Q: An asparagine in a loop marks the site of interest on the target, a putative amidophosphoribosyl-transferase from Flavobacteriaceae.

The target sequence is: MHQEQHICTKCHHNLPFTDFHKYPKNPVIDTFYGRVAIKNATALFHYKKNGMVQQLLHQLKYKGRQEVGDILGKLLGQQLQNEASYSSVDFIIPVPLHKKRFRKRGYNQVTTFGLQLANHLNAIYLEDILIKVNNTKTQAFKKRAARWLTTQHSFEITDTEKLANTHILLVDDVITTGATLEACANALKKIPNITISVATMSIAS

The starting minibinder, 77 residues long, is: NPRLAAIEEAGRKILEALRRAKAEGNKELALQLFRQAGEVKFSLYKLFYEDPSVSPEEFERVREIFLEAFEVFEELQ

The two are predicted to dock like this:
């Protein structure tokens, strides 16, 4: 891997795959137990500080390497495409990037990942269904910035009529506490009879 | 809606073929039919998203055909 950002065969052997797609009960789904109803959950990789996954995600987030999301989406899509529980997914919806970060970064880091998953699962990728809303100044506590997804900001759904009674795959780059994904899932649950599954590029414990 | 009716007919034929493949234990054919069901399912969702004349009720009714097909495939595995 020299001039271009590609995962070589040797690097592929060292990737910390979770294989959680094989197990209905796994650490990703356990994150949501008692908090929000999630049908299926998986993460492609284990995330370790100073590991290979951290380096890949840094390239994606801060160096504009959108092909990282494409590669990771192909890898996870290949895992999920023969699983009936993920083939029933109708729509793939990304966790939205905050407006300020999008303006600075110029892209949402999960877009290429989500598009690859949509292709492998024969699902429709829906950008802009969830949007991050910060519409009150009383919500802007500077010391509460790390908790703004759970207390300060709301997610709005811009076209909900077509989503009732469907299965949504909610996608993000890293799951830690699950707070961001829980907030997004709660916003989506306002849609009648919606089923939510989760897929991320990695899980950090 | 003639496109919706065509999708529904294709889905029912796939489901019938999957049930026969399951009864015969033909895992290779079942996998091929499962992938075909996914492709026809995509056509349904594209039609529903793009065509305002397709009601949510009609979409849900036809969608159930594919959910049953996926369940039949899973039971064979």
């Amino acid at each position: 891997m020299h001039q271009e950002q590609h995962i070589c065969t040797k690097c592929h052997h060292n990737l910390p795959f979770t294989d959680f797609h094989k197990y209905p009960k796994n650490p990703v789904i356990d994150t949501f137990y008692g908090r929000v109803a999630i049908k299926n959950a998986t993460a492609l990789f284990h995330y370790k500080k100073n590991g290979m996954v951290q380096q890949l995600l840094h390239q994606l987030k801060y160096k504009g390497r959108q092909e990282v999301g494409d590669i990771l989406g192909k890898l996870l899509g290949q895992q999920l495409q023969n699983e009936a529980s993920y083939s029933s997914v109708d729509f793939i919806i990304p966790v939205p990037l905050h407006k300020k970060r999008f303006r600075k970064r110029g892209y949402n880091q999960v877009t290429t990942f989500g598009l690859q998953l949509a292709n492998h699962l024969n699902a429709i990728y829906l950008e802009d269904i969830l949007i991050k809303v910060n519409n009150t100044k009383t919500q802007a506590f500077k010391k509460r910035a790390a908790r703004w997804l759970t207390t300060q900001h709301s997610f709005e759904i811009t076209d909900t009529e077509k989503l009732a009674n469907t299965h949504i795959l909610l996608v993000d780059d890293v799951i830690t506490t699950g707070a961001t994904l829980e907030a997004c899932a709660n916003a989506l649950k306002k849609i009648p009879n919606i089923t939510i599954s989760v897929a991320t590029m990695s899980i950090a414990s | 809606n003639p496109r919706l009716a065509a999708i529904e007919e294709a889905g029912r034929k796939i489901l019938e073929a999957l049930r026969r493949a399951k009864a015969e234990g033909n895992k290779e054919l079942a996998l091929q039919l499962f992938r075909q069901a996914g492709e026809v399912k995509f056509s349904l969702y594209k039609l529903f998203y793009e065509d305002p004349s397709v009601s949510p009720e009609e979409f849900e009714r036809v969608r159930e055909i594919f959910l049953e097909a996926f369940e039949v495939f899973e039971e064979l595995q």

What kind of evidence is there for its variants?

A: Every structure and binding outcome here comes from computational prediction, and none from measurement. Each step makes one replacement in the incumbent, the best design so far, and is compared with it.

Q: What does K41M do in the binder's second helix?

A: Predicted affinity decreases. Methionine keeps a long side chain but removes the positive charge. Neither version has a reliable placement on the target, so contacts cannot explain the loss.

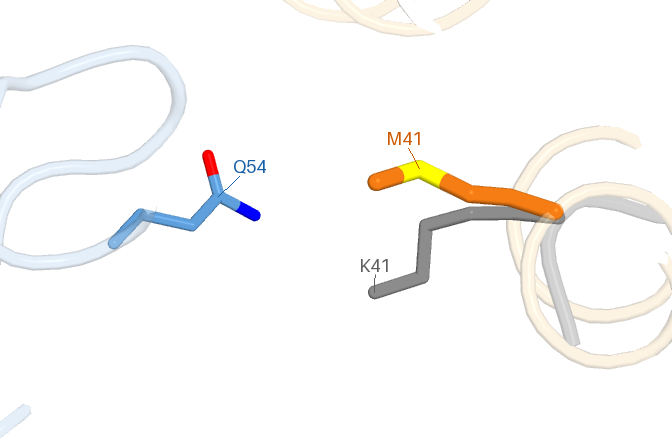
K41M near target Gln54, with the old binder laid onto the new pose, the old side chain gray, the new one orange and target residues blue. Each close-up shows one of several predicted models, with close polar atoms joined by dashes; the discussion ignores those that don't recur across predictions.

Q: And R63N, in the third helix?

A: It is disfavored by the calculation. A long, charged side chain becomes a short, neutral amide, but the binding arrangement is uncertain with either.

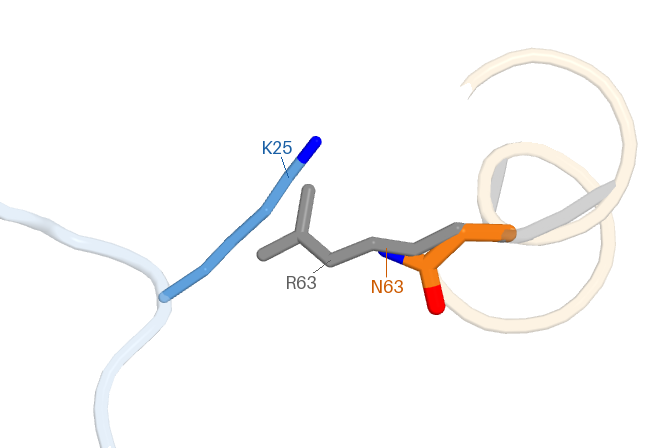
R63N near target Lys25, with the old binder laid onto the new pose.

Q: How does G38I fare in the second helix?

A: This variant is expected to be a weaker binder. Isoleucine adds branched bulk where there is no side chain, though neither model is dependable enough to show crowding.

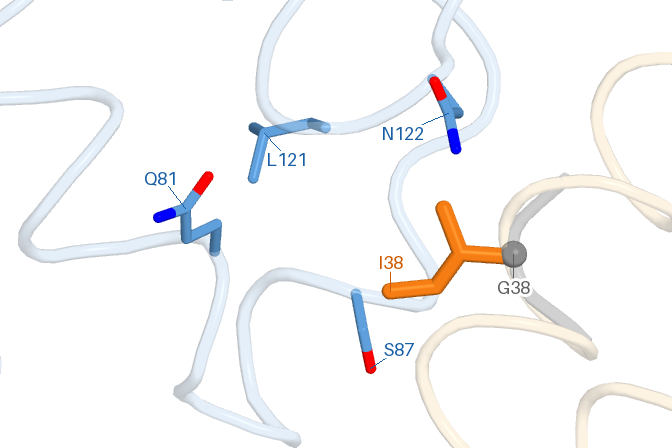
G38I with target Gln81, Ser87, Leu121 and Asn122.

Q: What about Y49D, farther along that helix?

A: It is predicted to diminish binding. An aromatic ring gives way to a small acid, and the interface remains unresolved.

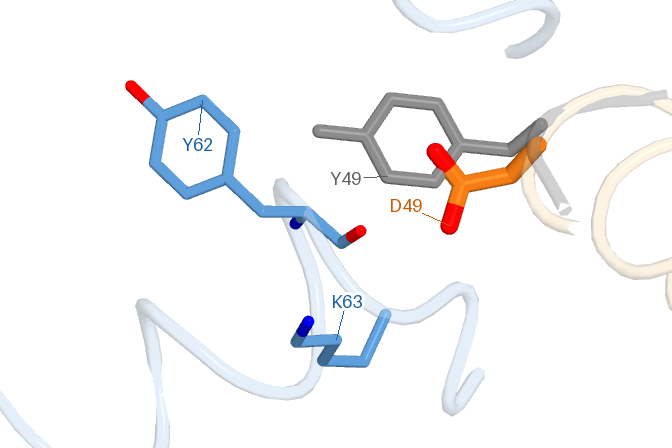
Y49D near target Tyr62 and Lys63, with the old binder laid onto the new pose.

Q: F42V puts a smaller hydrophobic residue in the same helix. What follows?

A: Predicted affinity decreases, again without trustworthy contacts to interpret. The starting design remains the incumbent.

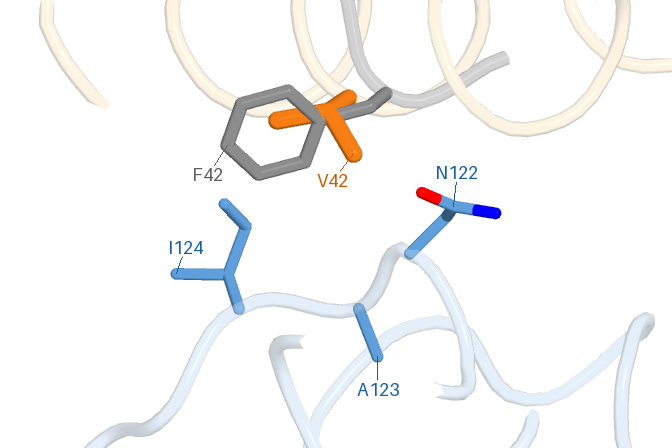
F42V with target Asn122, Ala123 and Ile124.

Q: What happens with E60Q, in the third helix?

A: Predicted affinity increases greatly, and this variant becomes the incumbent. With Glu60 the binder has no convincing placement; with Gln60 it has one, in which that residue hydrogen bonds to the backbone of target Asn165, in a loop. Glutamine is about the size of glutamate, but it is neutral and can donate a hydrogen bond, which plausibly suits exposed backbone better.

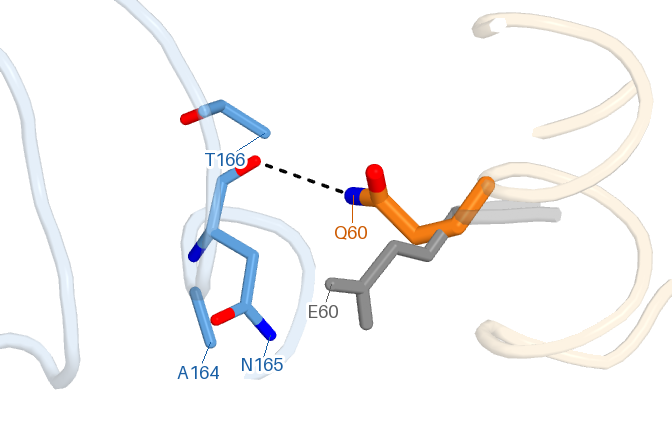
E60Q with target Ala164, Asn165 and Thr166.

Q: With Gln60 carried forward, what does G38H do?

A: It is strongly disfavored by the calculation. Binder Gly38 only grazes target Asn122, and with histidine there the model loses its defined arrangement. Since isoleucine also fares badly, the helix may lie too close to the target here to fit a bulky side chain.

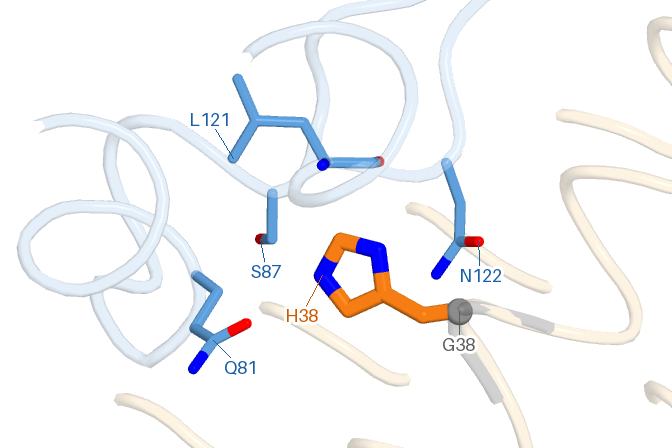
G38H with target Gln81, Ser87, Leu121 and Asn122.

Q: How about F70L, in the third helix?

A: The result is expected to be a much weaker binder. Binder Phe70 rests against target Ser87 and Ser88, in a helix, whereas the leucine variant cannot be placed reliably. A broad, flat ring may cover these small residues in a way that leucine cannot.

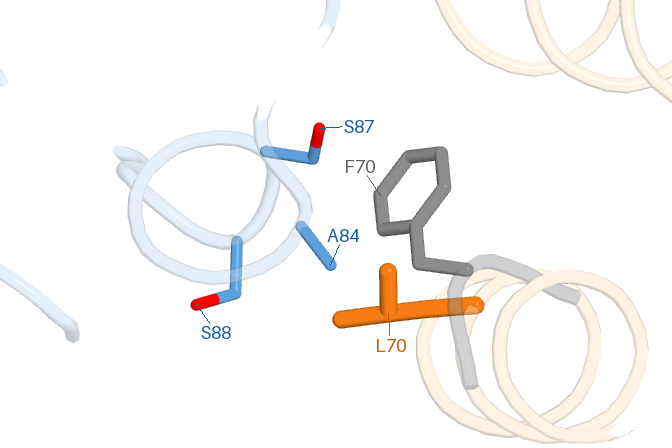
F70L with target Ala84, Ser87 and Ser88.

Q: What comes of an aromatic replacement in the second helix, K41F?

A: Predicted affinity decreases sharply. In the incumbent, Lys41 hydrogen bonds to the backbone of target Ser87, Val89, Leu121 and Asn122, and also lies against Asn122. A lysine's ammonium group is well suited to a cluster of backbone carbonyl oxygens. A phenyl ring offers no such bonds, and the variant has no dependable interface.

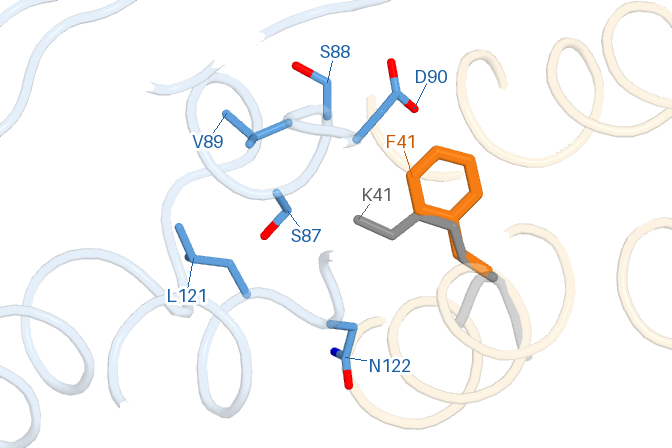
K41F laid onto the earlier design's pose, with target Ser87, Ser88, Val89, Asp90, Leu121 and Asn122.

Q: And reversing the charge there, with K41E?

A: That is predicted to diminish binding greatly, so Lys41 stays. Its backbone bonds give way to an uncertain placement. Glutamate is polar, but its carboxylate accepts hydrogen bonds and would probably repel the oxygens to which lysine donates.

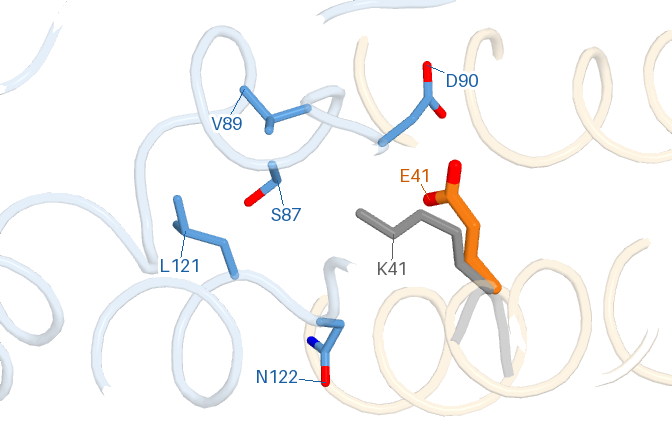
K41E laid onto the earlier design's pose, with target Ser87, Val89, Asp90, Leu121 and Asn122.

Q: Where does Y49M, in the second helix, lead?

A: This step is strongly favored by the calculation, and Met49 joins Gln60 in the incumbent. Tyr49 contacts target Phe91, Leu126 and Lys162; of these, methionine keeps only Phe91, on a strand. Meanwhile binder Tyr45 gains packing against target Ala123. A flexible, nonpolar chain may fit beside Phe91 while letting the helix settle more closely. That reading also fits the poor showing of aspartate, which is smaller than tyrosine but charged.

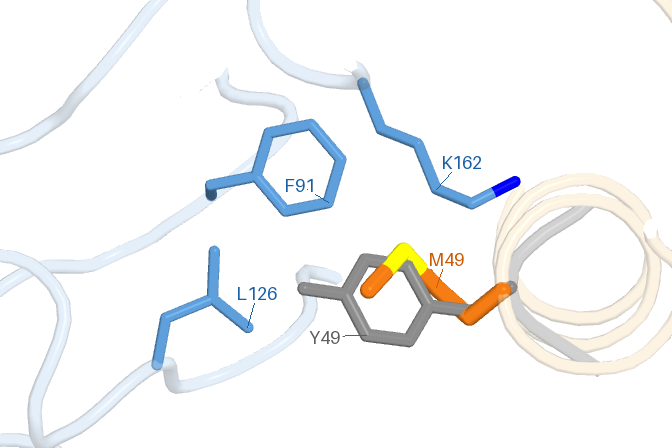
Y49M with target Phe91, Leu126 and Lys162.

Q: What does the neighboring replacement F48W do?

A: It is predicted to boost binding and is carried forward. Phe48 lies against target Lys162 and hydrogen bonds to it through the binder's backbone. Trp48 keeps both interactions and adds a hydrogen bond to that lysine's backbone, while binder Phe59 comes to rest on target Thr166. The gain may reflect the indole NH, a donor that phenylalanine lacks, along with the new packing.

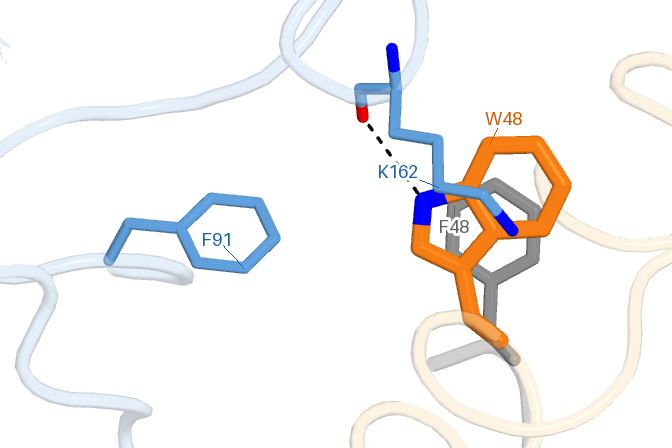
F48W with target Phe91 and Lys162.

Q: E39Q turns an acid into an amide in the second helix. How does it compare?

A: Predicted affinity is essentially unchanged, and the incumbent keeps Glu39. Either residue merely brushes target Asn122, so the charge probably matters little at this fringe of the interface.

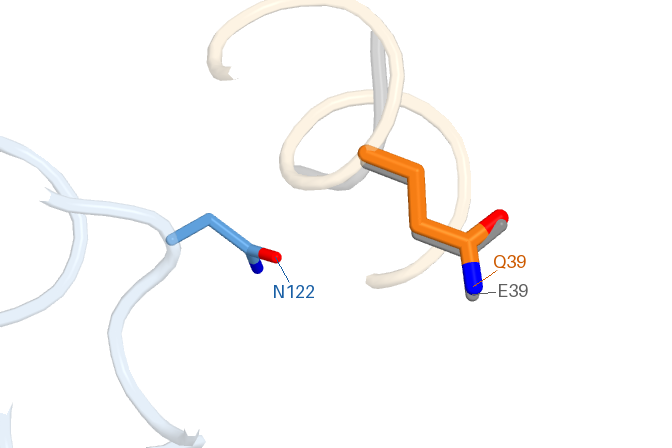
E39Q with target Asn122.

Q: What is the outcome of K41I in this incumbent?

A: A far weaker binder is expected. Lys41 still bonds to the same target backbone groups, while the isoleucine variant has no settled position. Methionine, phenylalanine, glutamate and isoleucine all lack a positively charged, hydrogen-donating tip, which likely explains why each is disfavored.

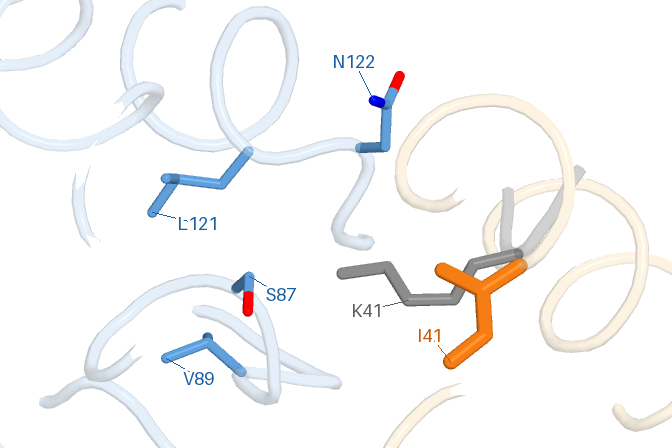
K41I laid onto the earlier design's pose, with target Ser87, Val89, Leu121 and Asn122.

Q: And F42M, next door?

A: The calculation rates it about equal, so Phe42 stays. Both side chains nestle against target Asn122, Ala123 and Ile124. This loop may need nonpolar reach more than a ring, which would fit the loss with the shorter valine, although that comparison involves the poorly placed starting design.

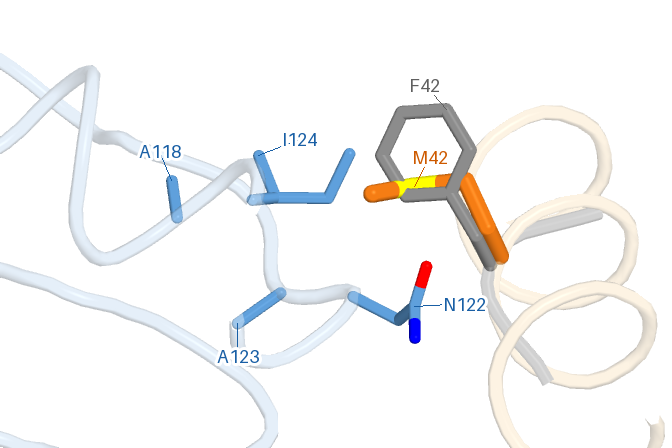
F42M with target Ala118, Asn122, Ala123 and Ile124.

Q: Which design is best overall?

A: The one carrying F48W/Y49M/E60Q. It is expected to be a much stronger binder than the start, and its interface is modelled with confidence.

Its sequence is: NPRLAAIEEAGRKILEALRRAKAEGNKELALQLFRQAGEVKFSLYKLWMEDPSVSPEEFQRVREIFLEAFEVFEELQ

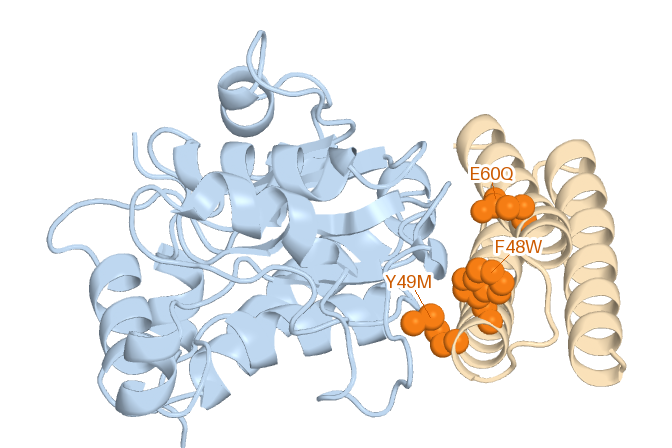
The whole final complex, with the target pale blue, the binder pale orange and the side chains of F48W/Y49M/E60Q as orange spheres.

Q: What does this target want from a binder?

A: The predictions favor hydrogen bond donors that reach the target's backbone from the second and third helices: lysine at binder position 41, tryptophan at 48 and glutamine at 60. Around them, they favor well-fitted nonpolar side chains. Flexible Met49 meets target Phe91, Phe155 and Ile157 in the final model, the ring of Phe70 covers target Ala84, Ser87 and Ser88, and position 42 takes phenylalanine or methionine.

Binder Arg63 forms a salt bridge with target Asp90 and bonds to the backbone of Asn165, a reach that asparagine probably lacks. Binder Tyr45 also hydrogen bonds to Asp90, and binder Leu31, Phe34 and Arg35 gather around target Asn82, though no step tests those positions.

The predictions argue against bulk at binder position 38, a nonpolar or acidic residue at 41, an acid at 49 or 60, and shortening to valine at 42, asparagine at 63 or leucine at 70.